# Side-chain replacements in a minibinder for a Streptomyces XRE family regulator

The starting design is a 76-residue helical minibinder that lays its first and third helices against an XRE family transcriptional regulator from Streptomyces.

Target sequence: MAAPAFTPDGGSEAPTSPLGALSQLVQDHLDTGISLRRLGERATDPETGESISWQYFQKLVKNPPASPPDPAQMRALAAALGKPYRRIQEAAAKQWLQFEASELAGYDEDVRIIVAHLAGKTASDKRRWRRMIEAEEQAIREVDE

Starting binder: SKKKSLKVIKAIAMFTLDFLDLIEEGEYTDEDEKELAKKAARKIAKILGGDVDGSDKEQSIFKILQQIIKFLKAAN

The two are predicted to dock like this:
């Protein structure tokens, strides 16, 4: 039986996909017929001018680096793949932020999303988030809801 | 249970913000980052029903927070 739209590792054992989530976004784009060269041509961070090469895309699908992309590289990936930056951050968190312990079972996806989301915020946005979290905790403590 | 899960998520968000502040300052040591993670792990372990410093629950959460640190260092 062919795998579902993802390529699971045969389906009887738990669980690692042969491609991590960001690598899979790249492979899905290549599967539409775009070349590595065209992805590399598009892969420039509009904020800094930093680019990533077509070889980086090849590494992501063939032998991913041990470290996730940095923010300029994530913006360049977003440009190349035509995805919002937030989608690239979430995929990177899913690929490189792996939890081995089960103490946060049931929270792990929410944790990945929150961590990726905050990592991309400006200093003023981070201060606003801090204030909002603190205010919500105070309100919850005062109201039994 | 709904209050407990919200407290855990908020504790992880505050830990993430605190660590991103350390990155922005640029003058932190390995000991500073470990101490931040240990403090957050104790807080989260207490929310989840652990009462003893150094518990298996606290140590498991500490490892998760170290993996968050590793991701944040690479992504920033």

On helix 1, the binder's Thr16, Leu17 and Leu20 gather around target Leu118, while its Asp18 and Asp21 form salt bridges with target Arg130. Helix 3 covers a hydrophobic surface that includes target Leu97, Phe99 and Val115.

All structures and binding changes here are computed predictions, not measurements. Each variant is made from the current lead, the best design so far. Residues belong to the binder unless marked as the target's.

## Variant 1: aspartate in place of Met14, tryptophan in place of Leu72

Is this pair neutral for binding?

Result: No, it is predicted to be detrimental. Met14 lies against target Arg130, Ile133 and Glu134, and Leu72 against target Val115. The variant cannot be placed reliably, and neither replacement can be singled out.

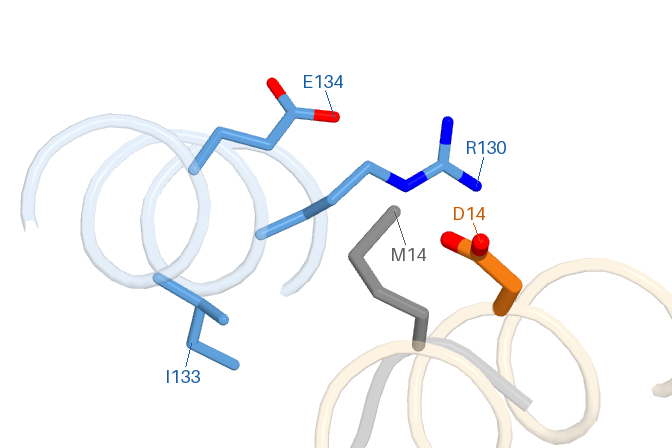
Aspartate (orange) in place of Met14 (gray), with target Arg130, Ile133 and Glu134 (blue). The close-ups each come from a single predicted structure, whose polar contacts are dashed; the text goes by what most predictions agree on, which may be fewer bonds.

## Variant 2: isoleucine in place of Glu24, phenylalanine in place of Ile68

What do these replacements do to binding?

Result: They impair predicted binding. Glu24 only grazes the target, whereas Ile68 nestles among target Leu97, Phe99 and Val115. A ring may crowd that space, but the variant's position is too uncertain to tell.

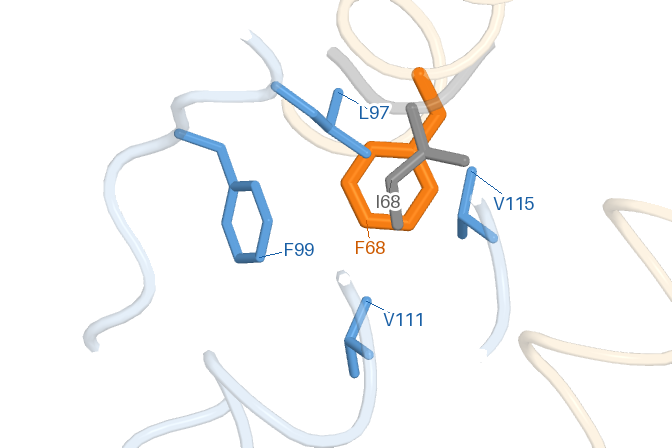
Phenylalanine in place of Ile68, with target Leu97, Phe99 and Val115.

## Variant 3: glutamate in place of both Gln67 and Leu72

Do the two glutamates improve the binder?

Result: It appears not; modelled binding worsens. Position 67 loses its hydrogen bond to the backbone of target Gln98. Glu72 sets a charge against nonpolar target Val115 and Ala119, which is probably costly, though either replacement could be responsible.

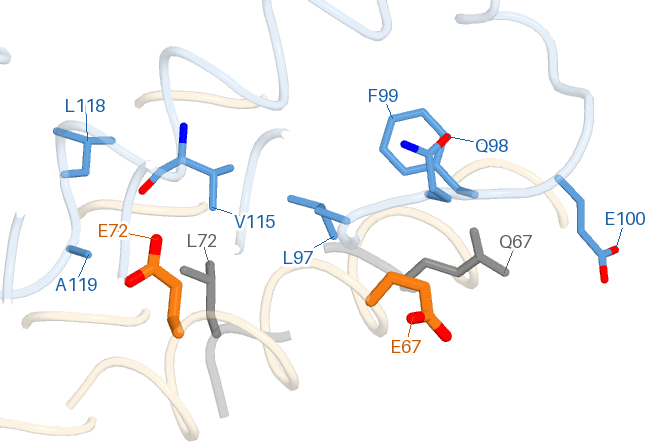
Glutamate in place of Gln67 and Leu72, with target Gln98, Val115 and Ala119.

## Variant 4: glutamine in place of Leu17

Is glutamine a neutral change here?

Result: No, predicted binding falls sharply. Leu17 sits among target Leu118, Lys126 and Arg130, whose carbon chains offer a greasy surface. The variant has no dependable placement, but a polar amide plausibly suits that surface poorly.

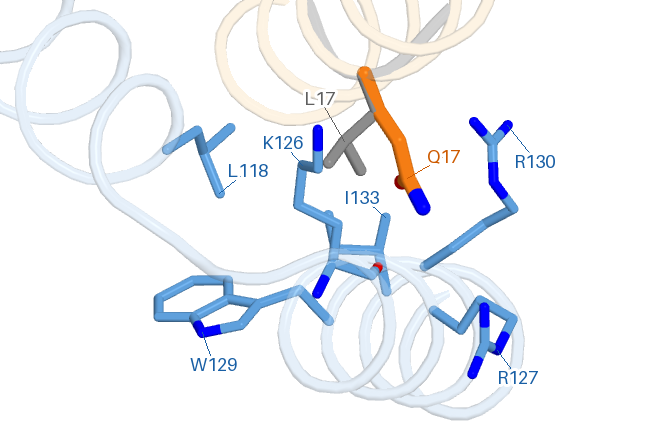
Glutamine in place of Leu17, overlaid on the earlier pose, with target Leu118, Lys126 and Arg130.

## Variant 5: methionine in place of Lys57

How does methionine affect binding?

Result: It leaves predicted binding about the same. Methionine loses the salt bridge to target Glu103 but still rests against it, suggesting that the charge pair is dispensable. Lys57 stays.

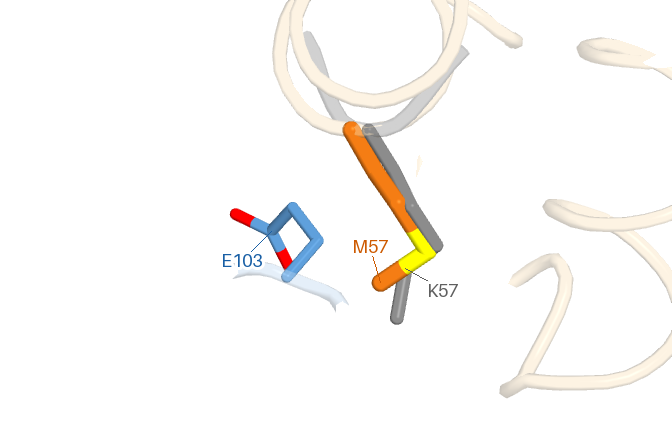
Methionine in place of Lys57, with target Glu103.

## Variant 6: histidine in place of Lys3, tyrosine in place of Leu72

Is the binder improved by this pair?

Result: Apparently not; computed binding weakens. The pair removes the lysine that bridges to target Asp144 and enlarges the side chain facing target Val115. Either could matter, and the new contacts are uncertain.

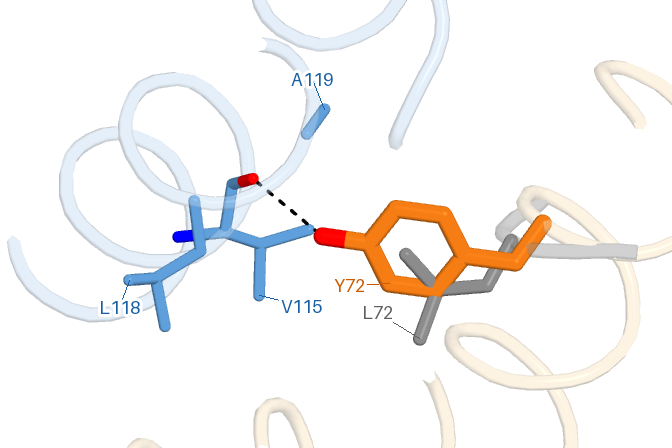
Tyrosine in place of Leu72, with target Val115, Leu118 and Ala119.

## Variant 7: tryptophan in place of Ala74

Is tryptophan neutral here?

Result: Yes, it is predicted to be roughly neutral. Alanine hardly reaches the nearby target loop, while tryptophan leans on target Ser67 and Pro68. The added contact brings no evident benefit, so the starting design remains the current lead.

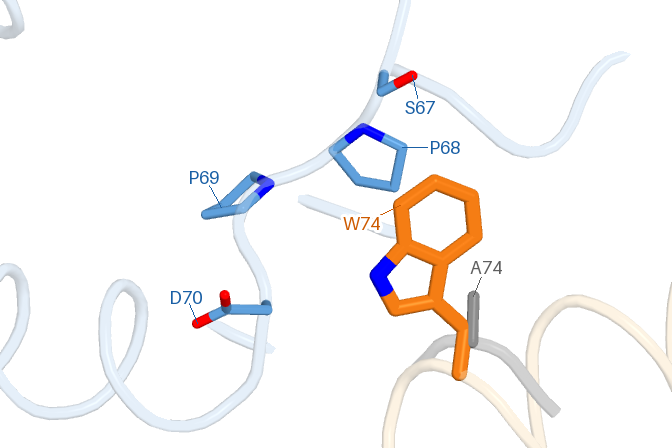
Tryptophan in place of Ala74, with target Ser67 and Pro68.

## Variant 8: tyrosine in place of Phe71

What does the added hydroxyl do to binding?

Result: It enhances predicted binding, and this variant becomes the current lead. The ring keeps its contacts with target Ala92, Ala93 and Leu97 and also reaches target Pro68, Trp96 and Val115. Fuller packing probably explains the gain. Elsewhere, Leu17 picks up target Trp129, and Lys3 loses its salt bridge.

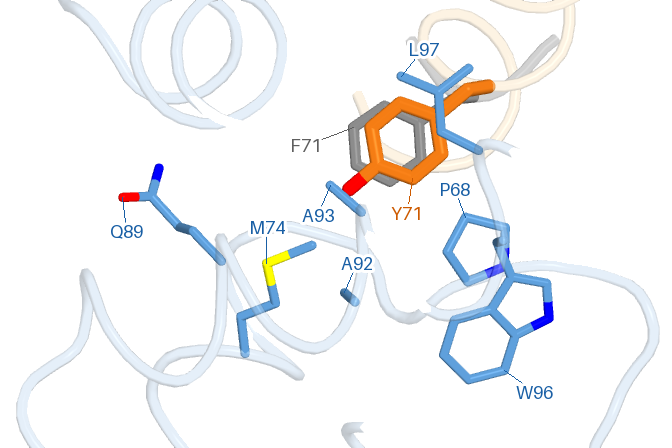
Tyrosine in place of Phe71, with target Pro68, Ala93, Trp96 and Leu97.

## Variant 9: alanine in place of Ser5, glycine in place of Ala13

Do smaller residues improve the binder?

Result: It appears not; predicted binding hardly changes. Position 5 still meets target Tyr107, and position 13 still skims target Ile114, Leu118 and Ile133. Neither replacement is kept.

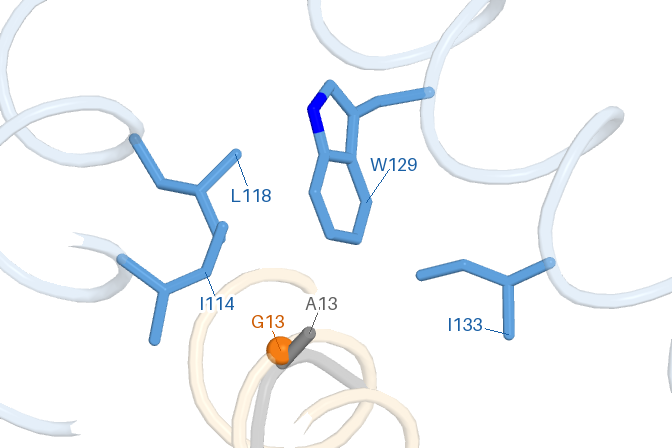
Glycine in place of Ala13, with target Ile114, Leu118 and Ile133.

## Variant 10: aspartate in place of Ile12, methionine in place of Leu20

Are these replacements neutral?

Result: No, they are predicted to be very detrimental. Ile12 covers target Val111, and Leu20 meets target Leu118, Ala119 and Lys126. Burying a charge beside valine is a likely cost, but no reliable arrangement emerges, and methionine may contribute.

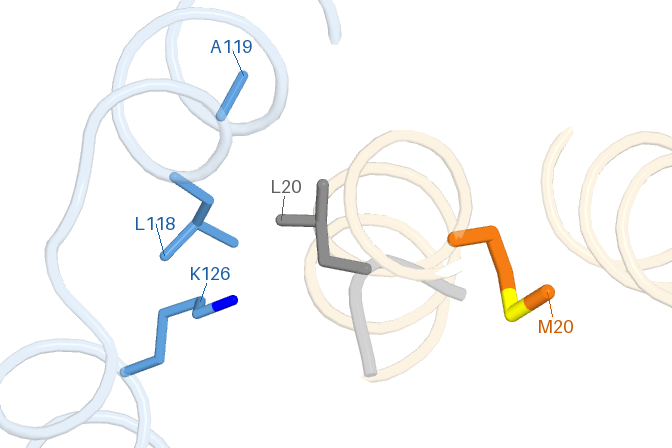
Methionine in place of Leu20, overlaid on the earlier pose, with target Leu118, Ala119 and Lys126.

## Variant 11: leucine in place of Ile9

What does this isomer do to binding?

Result: It strengthens modelled binding and joins the current lead. Both side chains touch target Tyr107, Asp110 and Ile114, so the local contacts do not explain the gain. Farther away, Lys3 regains its salt bridge with target Asp144.

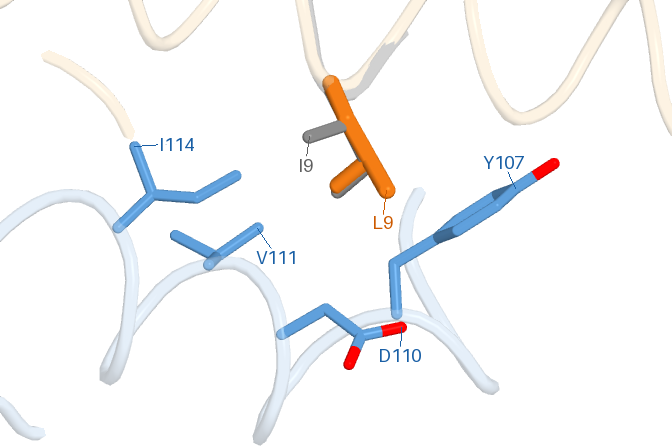
Leucine in place of Ile9, with target Tyr107, Asp110 and Ile114.

## Variant 12: isoleucine in place of Thr16, tyrosine in place of Asp18

Does this pair improve the binder?

Result: It appears not; predicted binding is much worse. Ile16 extends beyond target Leu118 to target Val115. Tyr18 lies along target Arg130 and hydrogen-bonds to target Glu134, but gives up aspartate's salt bridge. That loss, or crowding at position 16, may outweigh the new contacts.

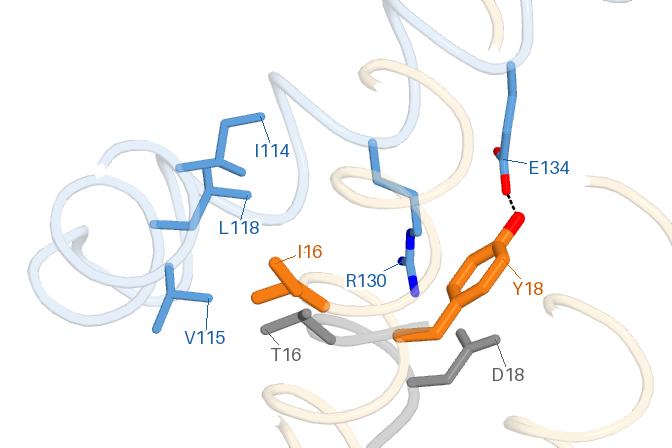
Isoleucine in place of Thr16 and tyrosine in place of Asp18, with target Val115, Leu118, Arg130 and Glu134.

## Variant 13: arginine in place of Tyr71, aspartate in place of Asn76

Are these changes neutral for binding?

Result: No, computed binding drops steeply, leaving no trustworthy pose. In the current lead, Tyr71 fills a hydrophobic pocket and hydrogen-bonds to the backbone of target Ala93, while Asn76 is peripheral. Charge in that pocket seems the likelier cause, though it is not tested alone.

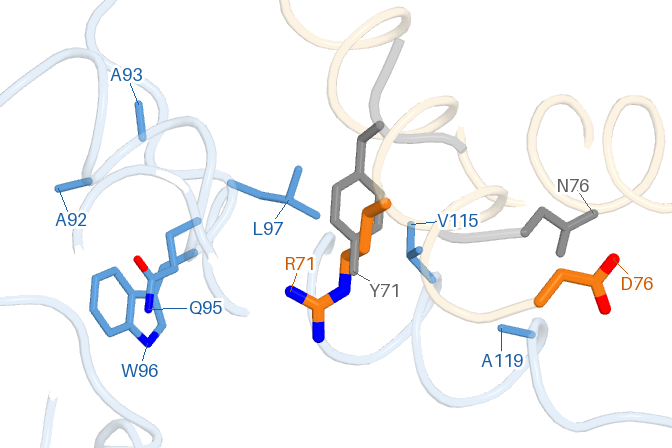
Arginine in place of Tyr71 and aspartate in place of Asn76, with target Ala93, Trp96 and Ala119.

## Variant 14: phenylalanine in place of Leu72

How does this ring affect binding?

Result: It greatly impairs predicted binding. Like leucine, it contacts target Val115 and Ala119, but distant contacts with target Glu137 and Asp144 disappear. Perhaps the ring is too bulky and shifts the whole binder.

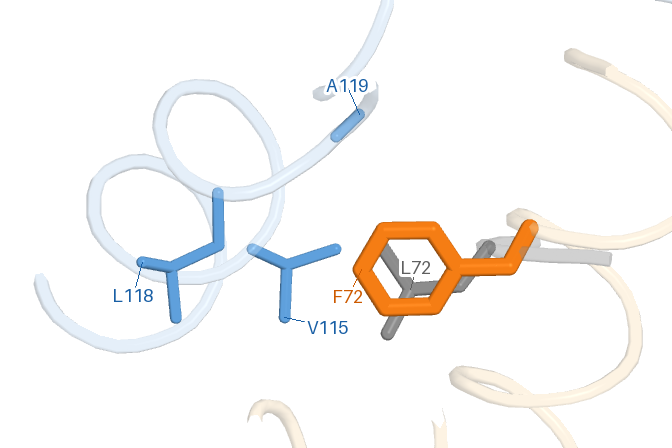
Phenylalanine in place of Leu72, with target Val115, Leu118 and Ala119.

## Variant 15: phenylalanine in place of Leu6, asparagine in place of Leu72

Is the binder better with this pair?

Result: Apparently not; modelled binding declines. Leu6 only brushes target Glu136, whereas Phe6 spreads over target Ile133, Glu136, Glu137 and Ile140. Asn72, however, largely lets go of target Val115 and Ala119, which may cost more than the ring supplies.

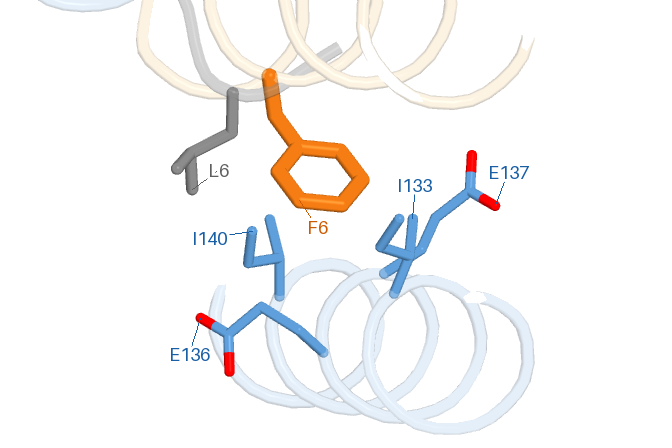
Phenylalanine in place of Leu6, with target Ile133, Glu136, Glu137 and Ile140.

## Variant 16: glutamate in place of Leu6, isoleucine in place of Ala75

Is this combination neutral?

Result: No, it is predicted to be beneficial, and both replacements enter the current lead. Ile75 meets target Pro68, as alanine does, and may cover it better. Glu6 sits near the like charge of target Glu136, normally a drawback, so the contacts give no clear explanation.

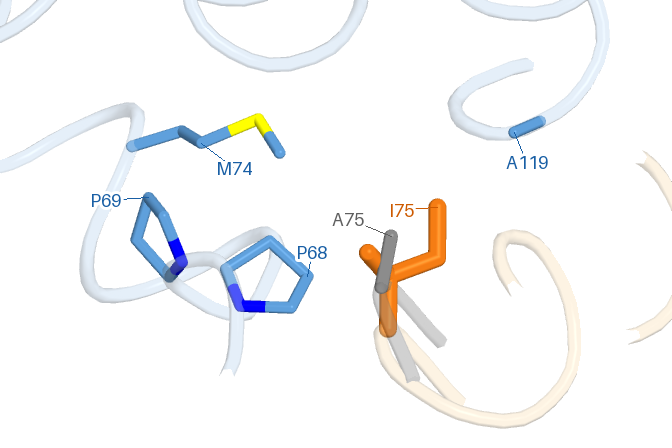
Isoleucine in place of Ala75, with target Pro68, Pro69, Met74 and Ala119.

## Variant 17: leucine in place of Lys10, glutamate in place of Gln67

What do these two do to binding?

Result: They enhance predicted binding, and both are carried forward. Position 10 gives up a salt bridge with target Glu136 and now lies across target Ile133, Glu136 and Glu137. Position 67 stays against target Phe99. New salt bridges join Lys7 to target Asp144 and Lys43 to target Glu137, so the pair's benefit may be partly indirect.

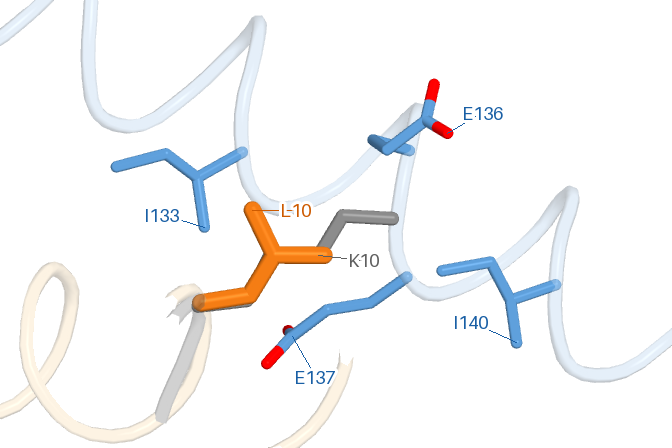
Leucine in place of Lys10, with target Ile133, Glu136 and Glu137.

## Variant 18: alanine in place of Leu17, glutamine in place of Glu67

Do these replacements improve the binder?

Result: It appears not; computed binding worsens. Ala17 keeps a backbone hydrogen bond to target Arg130 but loses leucine's packing against target Leu118, Lys126, Trp129 and Arg130. That loss probably matters, as in variant 4, although Gln67 also slips off target Phe99.

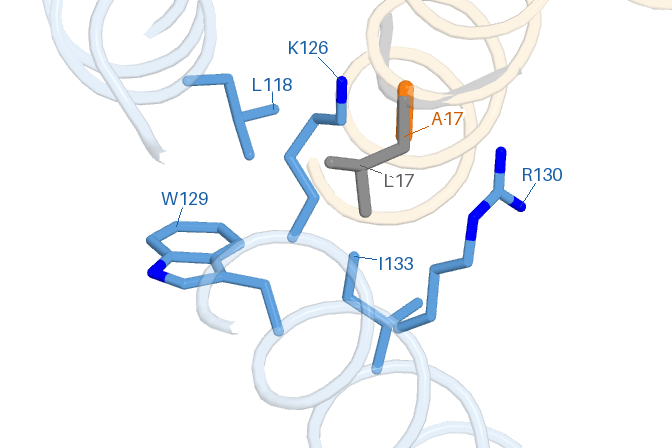
Alanine in place of Leu17, with target Leu118, Lys126, Trp129 and Arg130.

## Variant 19: phenylalanine in place of Thr16

Is phenylalanine neutral here?

Result: No, it is predicted to be strongly detrimental. Threonine rests on target Leu118, and the ring also reaches target Val115 and Ala119. Meanwhile Leu72 loses target Val115 and Leu20 loses target Ala119, suggesting that the ring displaces its neighbours.

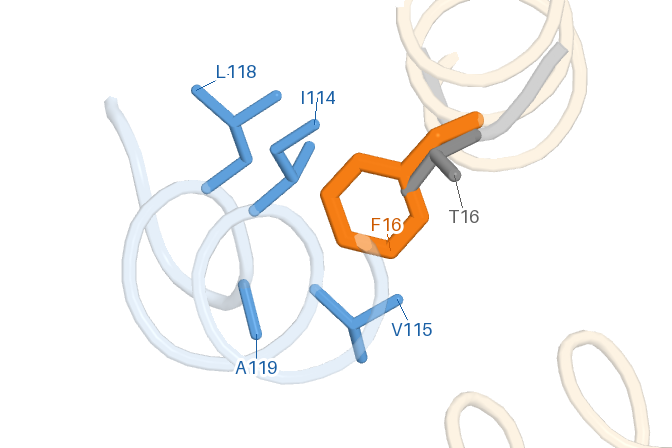
Phenylalanine in place of Thr16, with target Val115, Leu118 and Ala119.

## The final design

Variant 17 is the best overall and is predicted to bind far better than the start. It carries the replacements Glu6, Leu9, Leu10, Glu67, Tyr71 and Ile75.

Final binder: SKKKSEKVLLAIAMFTLDFLDLIEEGEYTDEDEKELAKKAARKIAKILGGDVDGSDKEQSIFKILQEIIKYLKAIN

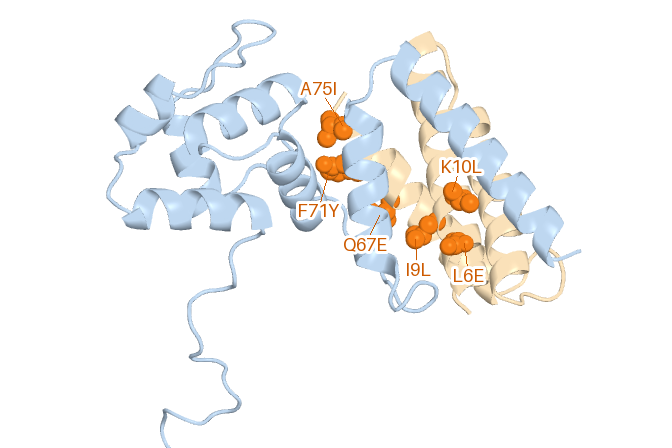
The final complex, with the target pale blue, the binder pale orange and the side chains that differ from the start as orange spheres.

## What this target wants from a binder

On helix 3, the predictions favor tyrosine at 71, in the pocket around target Ala93, Trp96 and Leu97. Beside target Val115 they favor medium aliphatic side chains, Ile68 and Leu72. Every variant with an aromatic, polar or charged residue at 72 fares worse, though only phenylalanine is tested alone.

On helix 1, they favor leucine at 9, against target Tyr107 and Ile114, and at 17, between target Leu118 and Trp129, with a compact threonine at 16. Paired replacements give less direct support for keeping Ile12, Met14, Leu20 and the salt bridge from Asp18 to target Arg130. Glu6 with Ile75, and Leu10 with Glu67, are favored only as pairs.

The predictions argue against charge in the hydrophobic contacts, a polar or tiny residue at 17, and extra bulk at 16 or 72. A larger side chain can touch more of this target and still weaken predicted binding.